Editing a nanobody against a bacterial four-helix bundle protein

Target sequence: MTTSKYDLEDRAFNFAADVRLFCKNLTKSLINMDDIKQVIRSSGSVGANYIEANEPLGAKDFKMRLKIARKEAKESRYWLKLIKISSEIEEVNKIEELIQEATELNKILSSIINKAKD

Starting nanobody (VHH): EVQLLESGGGLVQAGDSLRLSCAASGRTSSTNTSGWFRQAPGKEREFVAAIIFIGGNTYYADSVKGRFTISRDNAKNTVYLQMNSLKPEDTAIYYCAARELMSPRFAGKPNYMDYWGQGTQVTVSS

Folding the sequences together gives this model.
Amino acid sequence: MTTSKYDLEDRAFNFAADVRLFCKNLTKSLINMDDIKQVIRSSGSVGANYIEANEPLGAKDFKMRLKIARKEAKESRYWLKLIKISSEIEEVNKIEELIQEATELNKILSSIINKAKD
Amino acid sequence: EVQLLESGGGLVQAGDSLRLSCAASGRTSSTNTSGWFRQAPGKEREFVAAIIFIGGNTYYADSVKGRFTISRDNAKNTVYLQMNSLKPEDTAIYYCAARELMSPRFAGKPNYMDYWGQGTQVTVSS
């Protein structure tokens, strides 16, 4: 065991919080409103499902919750890329930071899933 | 807009301690991460320590781990850097910085900071 499960909980929370902070400052439009709604949901779900994985009902439940968390990280990255296209963004570094963090969360979760055998 | 004001710098002897303060004013609710950077003469500004306000997680450069402690007084919007066992190599201008986002991946990179203080000099004589 190299990384505390609580370190990843905090990291997932920070990601979800940063998505909310970024979206709060966006000019909303008919084009980007649904994308924003979707990323708010998906970014929160990364951490929520990881929290559920830390209290599993069994080995299959642990891996299932991790796969759901990973799916939500991939989905968050997808919505962030769409928001980058659909929105007027003054600070491009901030949305690129979020896209990269979603990518890193996906990699971390994949590593944990691969180590969590049947 | 957030204003950051450092204080507590000075001249000390090797082995001494100092505490730096960074008082934030203005739209302080718009910042969620703060950190300390330092710049020695002829060198690039380097990361020292960072704190993420929600949760209180802290991060340190390897050169200061175990000697420096970053902390925050939430009520006063003030961030502290307790510097113990100071060395001549710690001599630098120390800058307080703050940012809106809280992901730690970029908290140690100067280009990702949103606000900067003017700096306070710390001189450690041997």

The site lay mainly on two helical stretches of the target. One supplied Arg11, Asn14, Ala17, Asp18, Leu21, Phe22 and Asn25, and the other Asn93, Lys94, Glu97, Leu98 and Glu101, with Glu90 and Glu91 in an adjoining loop. Residues are numbered sequentially along each chain, not by an antibody scheme.

Every structure and binding effect described here was predicted by computation, not measured. A script chose the edits, and each variant was built from and compared with the template, the best design so far. The starting nanobody, which had no reliable bound pose, was the first template.

The first variant had aspartate in place of Asn57 in CDR2 and serine in place of Glu100 in CDR3. It ranked about the same. One edit added a negative charge and the other removed one, but neither design settled convincingly on the target, so there were no contacts to interpret. The template was kept.

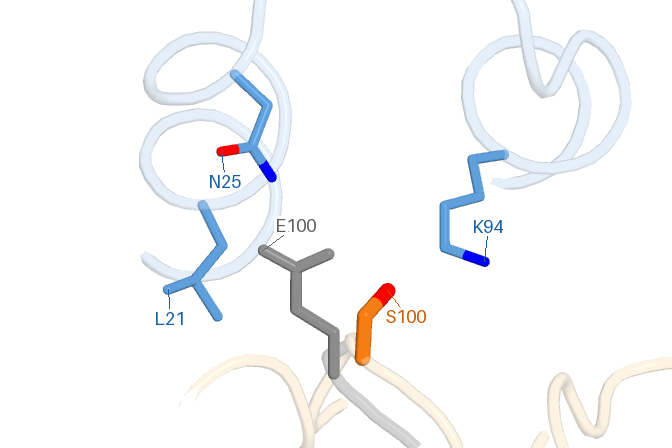
Serine in place of Glu100 with target Leu21, Asn25 and Lys94; close-ups show the old side chain in gray, the new one in orange and target residues in blue. Here and below, any dashes link polar atoms that lie close in one sampled model; only those that persist from model to model count as bonds in the text.

Histidine in place of Asn57, with arginine in place of Met102 in CDR3, ranked worse. The arginine put a charge where a hydrophobic side chain had been, but the pose remained too uncertain to explain the drop. Both edits were discarded.

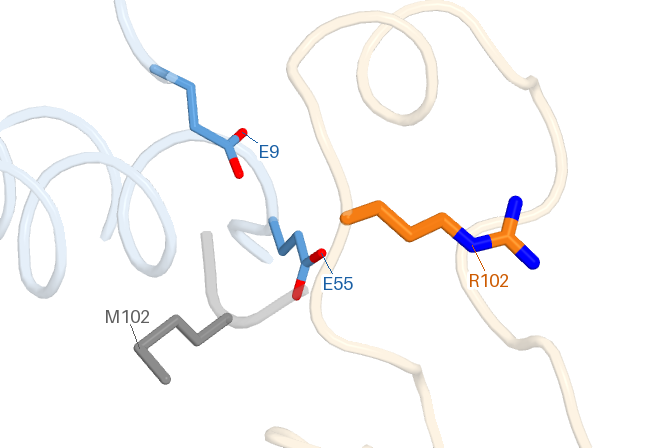
Arginine in place of Met102 with target Glu9 and Glu55, the old binder overlaid on the new pose.

With arginine in place of both Ser103 and Tyr112 in CDR3, the nanobody was less likely to bind, by the model. Although the site was rich in acidic residues, the extra positive charge produced no dependable pose. The starting design remained the template.

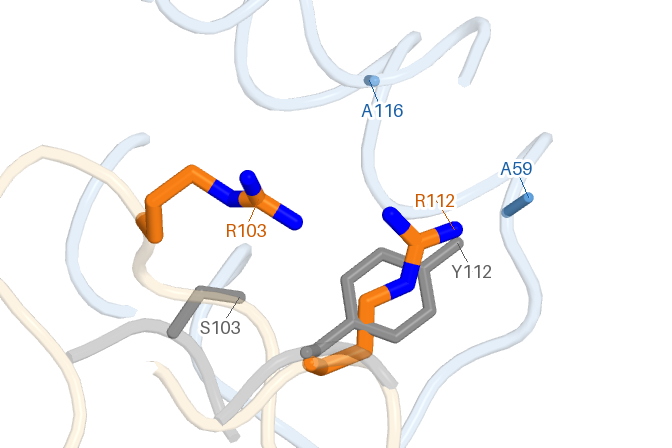
Arginine in place of Ser103 and Tyr112 with target Ala59 and Ala116, the old binder overlaid on the new pose.

Arginine in place of Ser30 in CDR1 and phenylalanine in place of Leu101 in CDR3 were together predicted to strengthen binding. A defined pose appeared, with Phe101 lying against the target's Asp18, Leu21, Phe22, Lys94, Glu97 and Leu98, while Arg30 only grazed the target's Asn25. The ring plausibly suited this hydrophobic patch between the helices, bordered by charged side chains, though the paired edits could not be credited separately. This variant became the template.

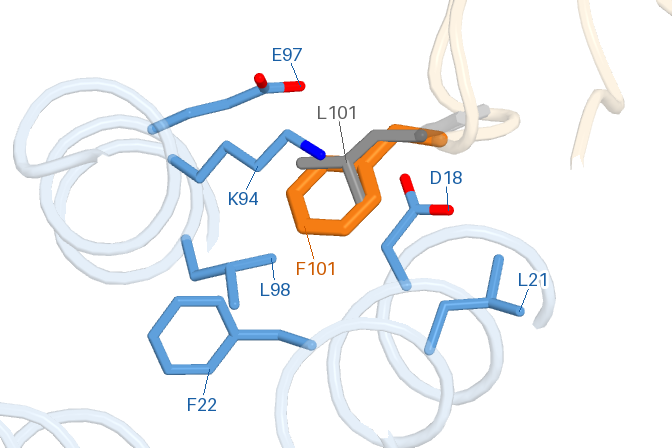
Phenylalanine in place of Leu101 with target Asp18, Leu21, Phe22, Lys94, Glu97 and Leu98.

With isoleucine in place of Met102, predicted affinity increased. Methionine had rested on the target's Phe13 and Asn14, whereas isoleucine rested on Asn14 and Ala17, and both made a backbone hydrogen bond to the target's Asp18. The shorter, stiffer side chain may have fitted better over the small alanine. The edit was carried forward.

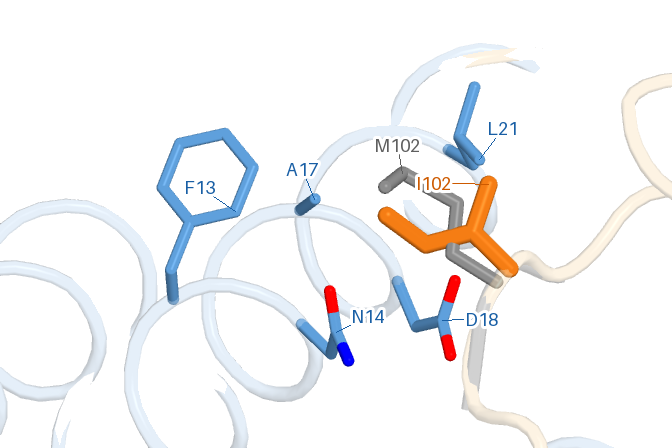
Isoleucine in place of Met102 with target Phe13, Asn14, Ala17, Asp18 and Leu21.

Tryptophan in place of Phe101, with phenylalanine in place of Arg105 in CDR3, ranked far worse. The model could no longer place the nanobody reliably. In the template, Phe101 had occupied the hydrophobic patch, and Arg105 had formed salt bridges with the target's Glu101 and Glu104 despite lying near the target's Arg11. An oversized ring, the missing charge or both could have been responsible. Neither edit was kept.

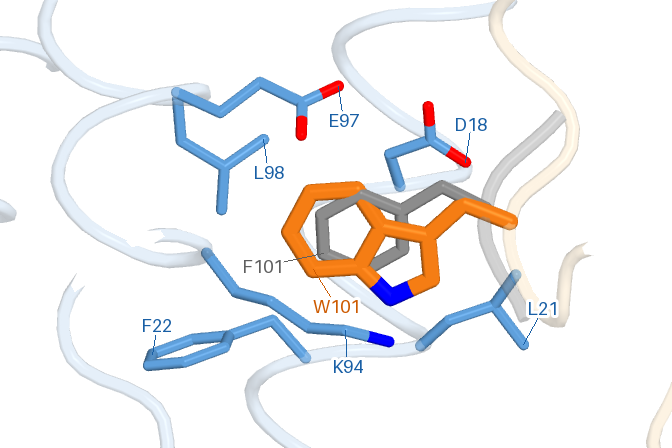
Tryptophan in place of Phe101 with target Asp18, Leu21, Phe22, Lys94, Glu97 and Leu98.

Methionine in place of Ile102 and glutamine in place of Asp114 in CDR3 were predicted to weaken binding greatly. Methionine kept the contacts of isoleucine, though it had ranked lower before. Asp114, despite sitting near the target's like-charged Glu91, had formed a salt bridge with the target's Lys94, which neutral glutamine only brushed. The binder also lost the hydrogen bond from Glu100 to target Asn25 and the salt bridge from Arg105 to target Glu101. New contacts from its Asn57 and Ser103 evidently did not compensate, and the template stood.

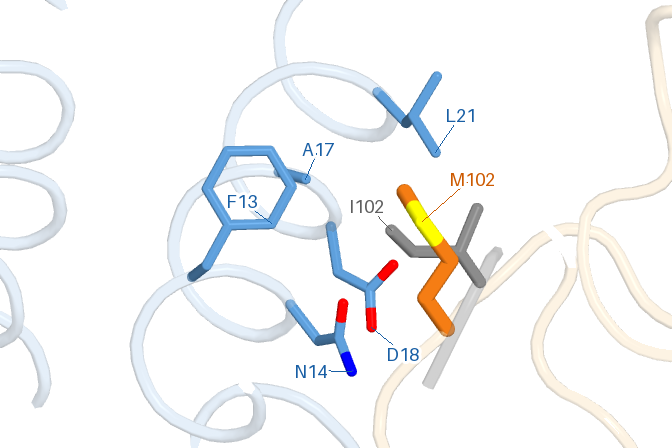
Methionine in place of Ile102 with target Phe13, Asn14, Ala17, Asp18 and Leu21.

A variant with tryptophan in place of Glu100 and asparagine in place of Ser103, both in CDR3, was more likely to bind, by the model. Glutamate had hydrogen-bonded to the target's Asn25, while tryptophan spread across the target's Leu21, Phe22, Asn25 and Lys94. Asn103 kept the backbone hydrogen bond that serine had made to target Asp18.

The pose shifted, bringing the binder's Asp114 against target Lys94 and its Arg99 near that same positive charge, and breaking the salt bridge from Arg105 to target Glu101. Wider cover of the hydrophobic patch was a plausible source of the gain, although tryptophan was not tested alone. Both edits entered the template.

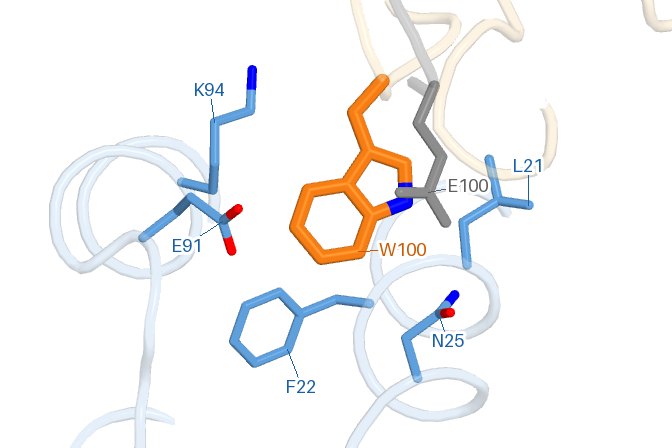
Tryptophan in place of Glu100 with target Leu21, Phe22, Asn25, Glu91 and Lys94.

Isoleucine in place of both Gly55 in CDR2 and Ala107 in CDR3 left predicted affinity about level. Neither original residue had touched the target consistently. Ile55 reached the target's Phe13, while Ile107 still found no partner, so the added hydrophobic bulk seemed to matter little at these outlying positions. The template was unchanged.

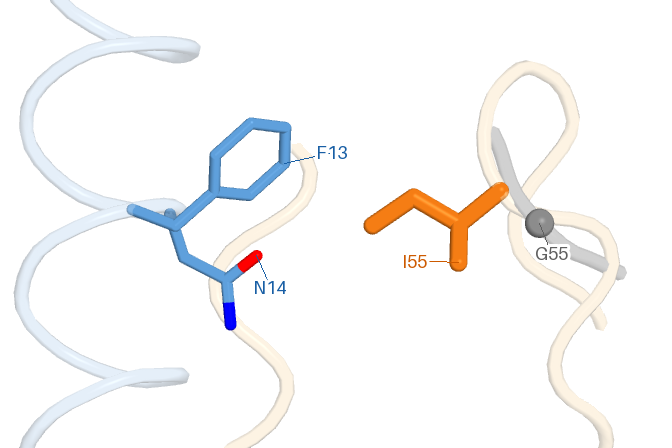
Isoleucine in place of Gly55 with target Phe13 and Asn14.

Isoleucine in place of Thr31 in CDR1, with tyrosine in place of Phe106 in CDR3, ranked much the same. Position 31 made no lasting contact with either side chain. Tyr106 lay on the target's Glu97 as phenylalanine had and added a hydrogen bond to target Glu101, while the binder's Asn103 came against target Asn14. A surface hydrogen bond competes with water, which may explain the lack of gain. The edits were set aside.

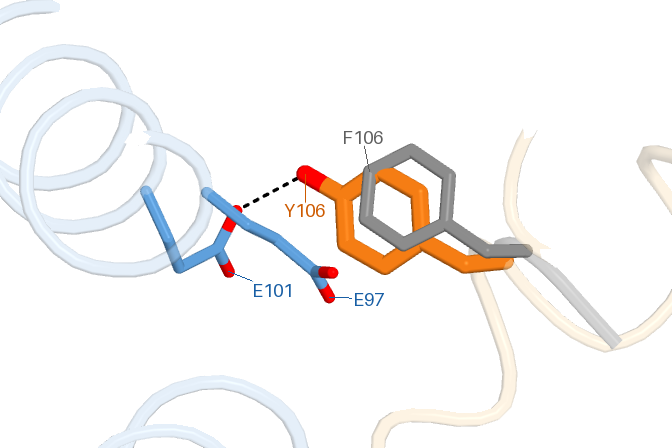
Tyrosine in place of Phe106 with target Glu97 and Glu101.

With glutamate in place of Trp100 and leucine in place of Phe101, both starting residues, predicted affinity decreased. Glu100 hydrogen-bonded to the target's Asn25 and formed a salt bridge with its Lys94, but no longer covered Leu21 and Phe22. Leu101 still touched target Asp18 and Lys94 but lost Phe22, Glu97 and Leu98. Among other rearrangements, the binder's Arg30 lost a salt bridge to target Glu91. Polar contacts apparently could not replace the aromatic packing, and the template kept both rings.

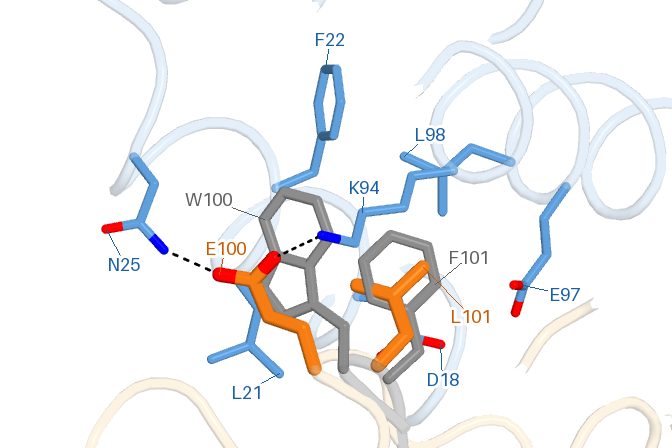
Glutamate in place of Trp100 and leucine in place of Phe101 with target Asp18, Leu21, Phe22, Asn25, Lys94, Glu97 and Leu98.

Isoleucine in place of Gly55, now alone, made no appreciable difference to predicted binding. Where glycine had made no lasting contact, it skimmed the target's Phe13 and Asn14, and the binder's Arg27 gained a hydrogen bond to target Asn25. These light contacts apparently added little, and glycine stayed.

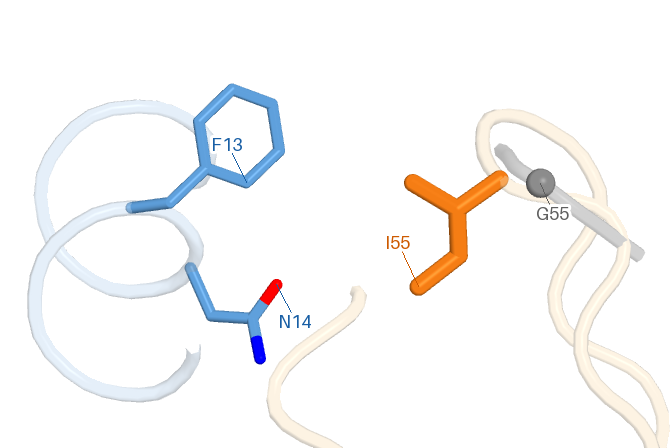
Isoleucine in place of Gly55 with target Phe13 and Asn14.

Glutamine in place of Phe101 left the nanobody far less likely to bind, by the model. The ring had lain against the target's Asp18, Phe22, Lys94, Glu97 and Leu98, and without it no reliable pose remained. This single edit isolated the position, suggesting that a flexible polar amide could not substitute for a flat hydrophobic ring between the helices. Phe101 was retained.

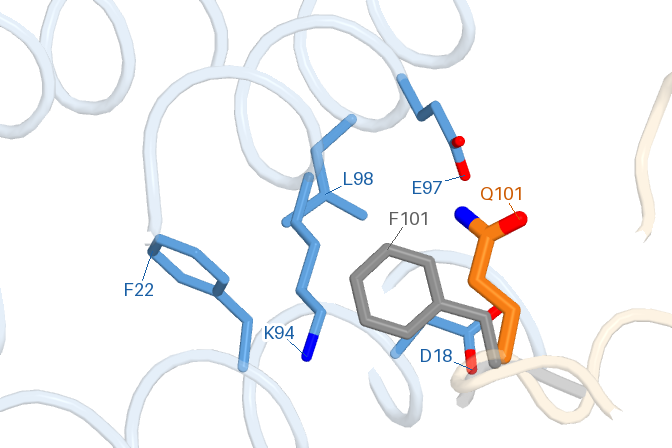
Glutamine in place of Phe101 with target Asp18, Phe22, Lys94, Glu97 and Leu98.

Asparagine in place of Arg30, with leucine in place of Ile102, was predicted to weaken binding sharply. The salt bridge from Arg30 to the target's Glu91 vanished, and asparagine found no steady partner. Leu102 kept the contact with target Ala17 and the backbone hydrogen bond to Asp18, and also leaned on that aspartate. Elsewhere, the binder's Asn32, Trp100 and Asp114 lost their packing against target Leu21, Phe22 and Lys94, respectively. Either the missing charge or the altered branching could have loosened the fit, and both edits were dropped.

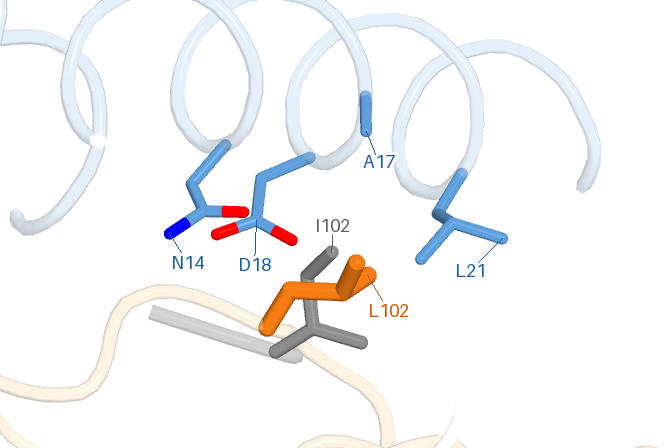
Leucine in place of Ile102 with target Asn14, Ala17, Asp18 and Leu21.

Tyrosine in place of Phe106, on its own, ranked about even with the template. Both rings rested on the target's Glu97, and this time no hydrogen bond to target Glu101 appeared. The hydroxyl seemed tolerated but unnecessary, so phenylalanine remained.

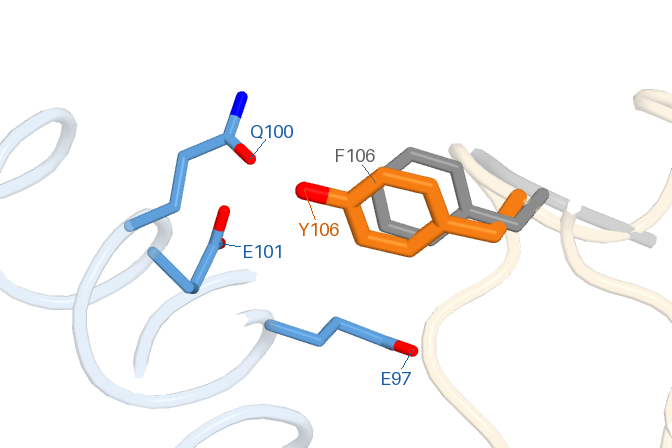
Tyrosine in place of Phe106 with target Glu97, Gln100 and Glu101.

With isoleucine in place of Arg99 and histidine in place of Arg105, both in CDR3, predicted affinity decreased steeply. No trustworthy pose survived. Arg99 had formed a salt bridge with the target's Glu97 while near its Lys94, and Arg105 had lain against the target's Arg11. Removing those like-charge pairings might have been expected to help, but the salt bridge or the arginines' packing may have mattered more. The template was kept.

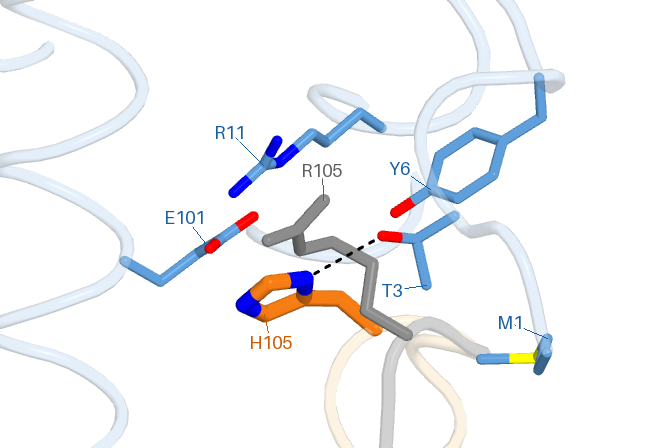
Histidine in place of Arg105 with target Met1, Thr3, Tyr6, Arg11 and Glu101.

The best design overall carried Arg30, Trp100, Phe101, Ile102 and Asn103 as its edits. It ranked far better than the start and had a confidently predicted interface.

Final sequence: EVQLLESGGGLVQAGDSLRLSCAASGRTSRTNTSGWFRQAPGKEREFVAAIIFIGGNTYYADSVKGRFTISRDNAKNTVYLQMNSLKPEDTAIYYCAARWFINPRFAGKPNYMDYWGQGTQVTVSS

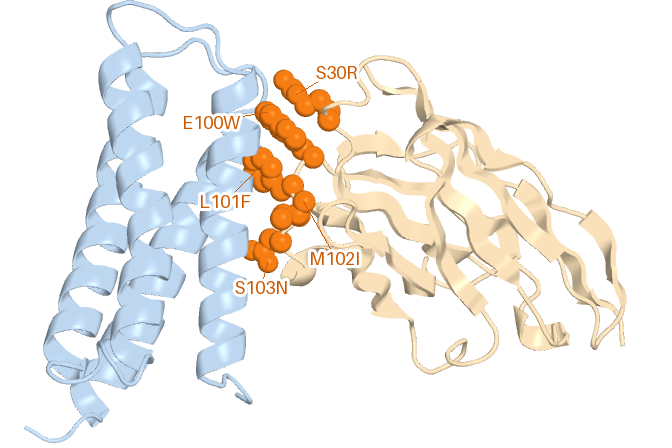
The whole final complex, with the target in pale blue, the binder in pale orange and the side chains that differ from the start as orange spheres.

The predictions favored a binder that covered the target's Leu21, Phe22 and Leu98 with aromatic CDR3 side chains. Phenylalanine at binder position 101 had the clearest support, with tryptophan at 100 extending the cover. Beside them, position 102 did best as isoleucine over target Ala17, and the backbone at 102 and 103 hydrogen-bonded to target Asp18.

Around this core, the favored design paired opposite charges: binder Arg27 with target Glu90, Arg30 with Glu91, Arg99 with Glu97, and Asp114 with Lys94. None of these pairs was tested alone, but every variant that removed Arg30, Arg99, Asp114 or the nearby Arg105 ranked far worse. The predictions argued against removing those charges, against a polar side chain at 101 and, less firmly, against leucine or tryptophan there. Extra bulk at 31, 55 or 107 and a hydroxyl at 106 brought no predicted benefit.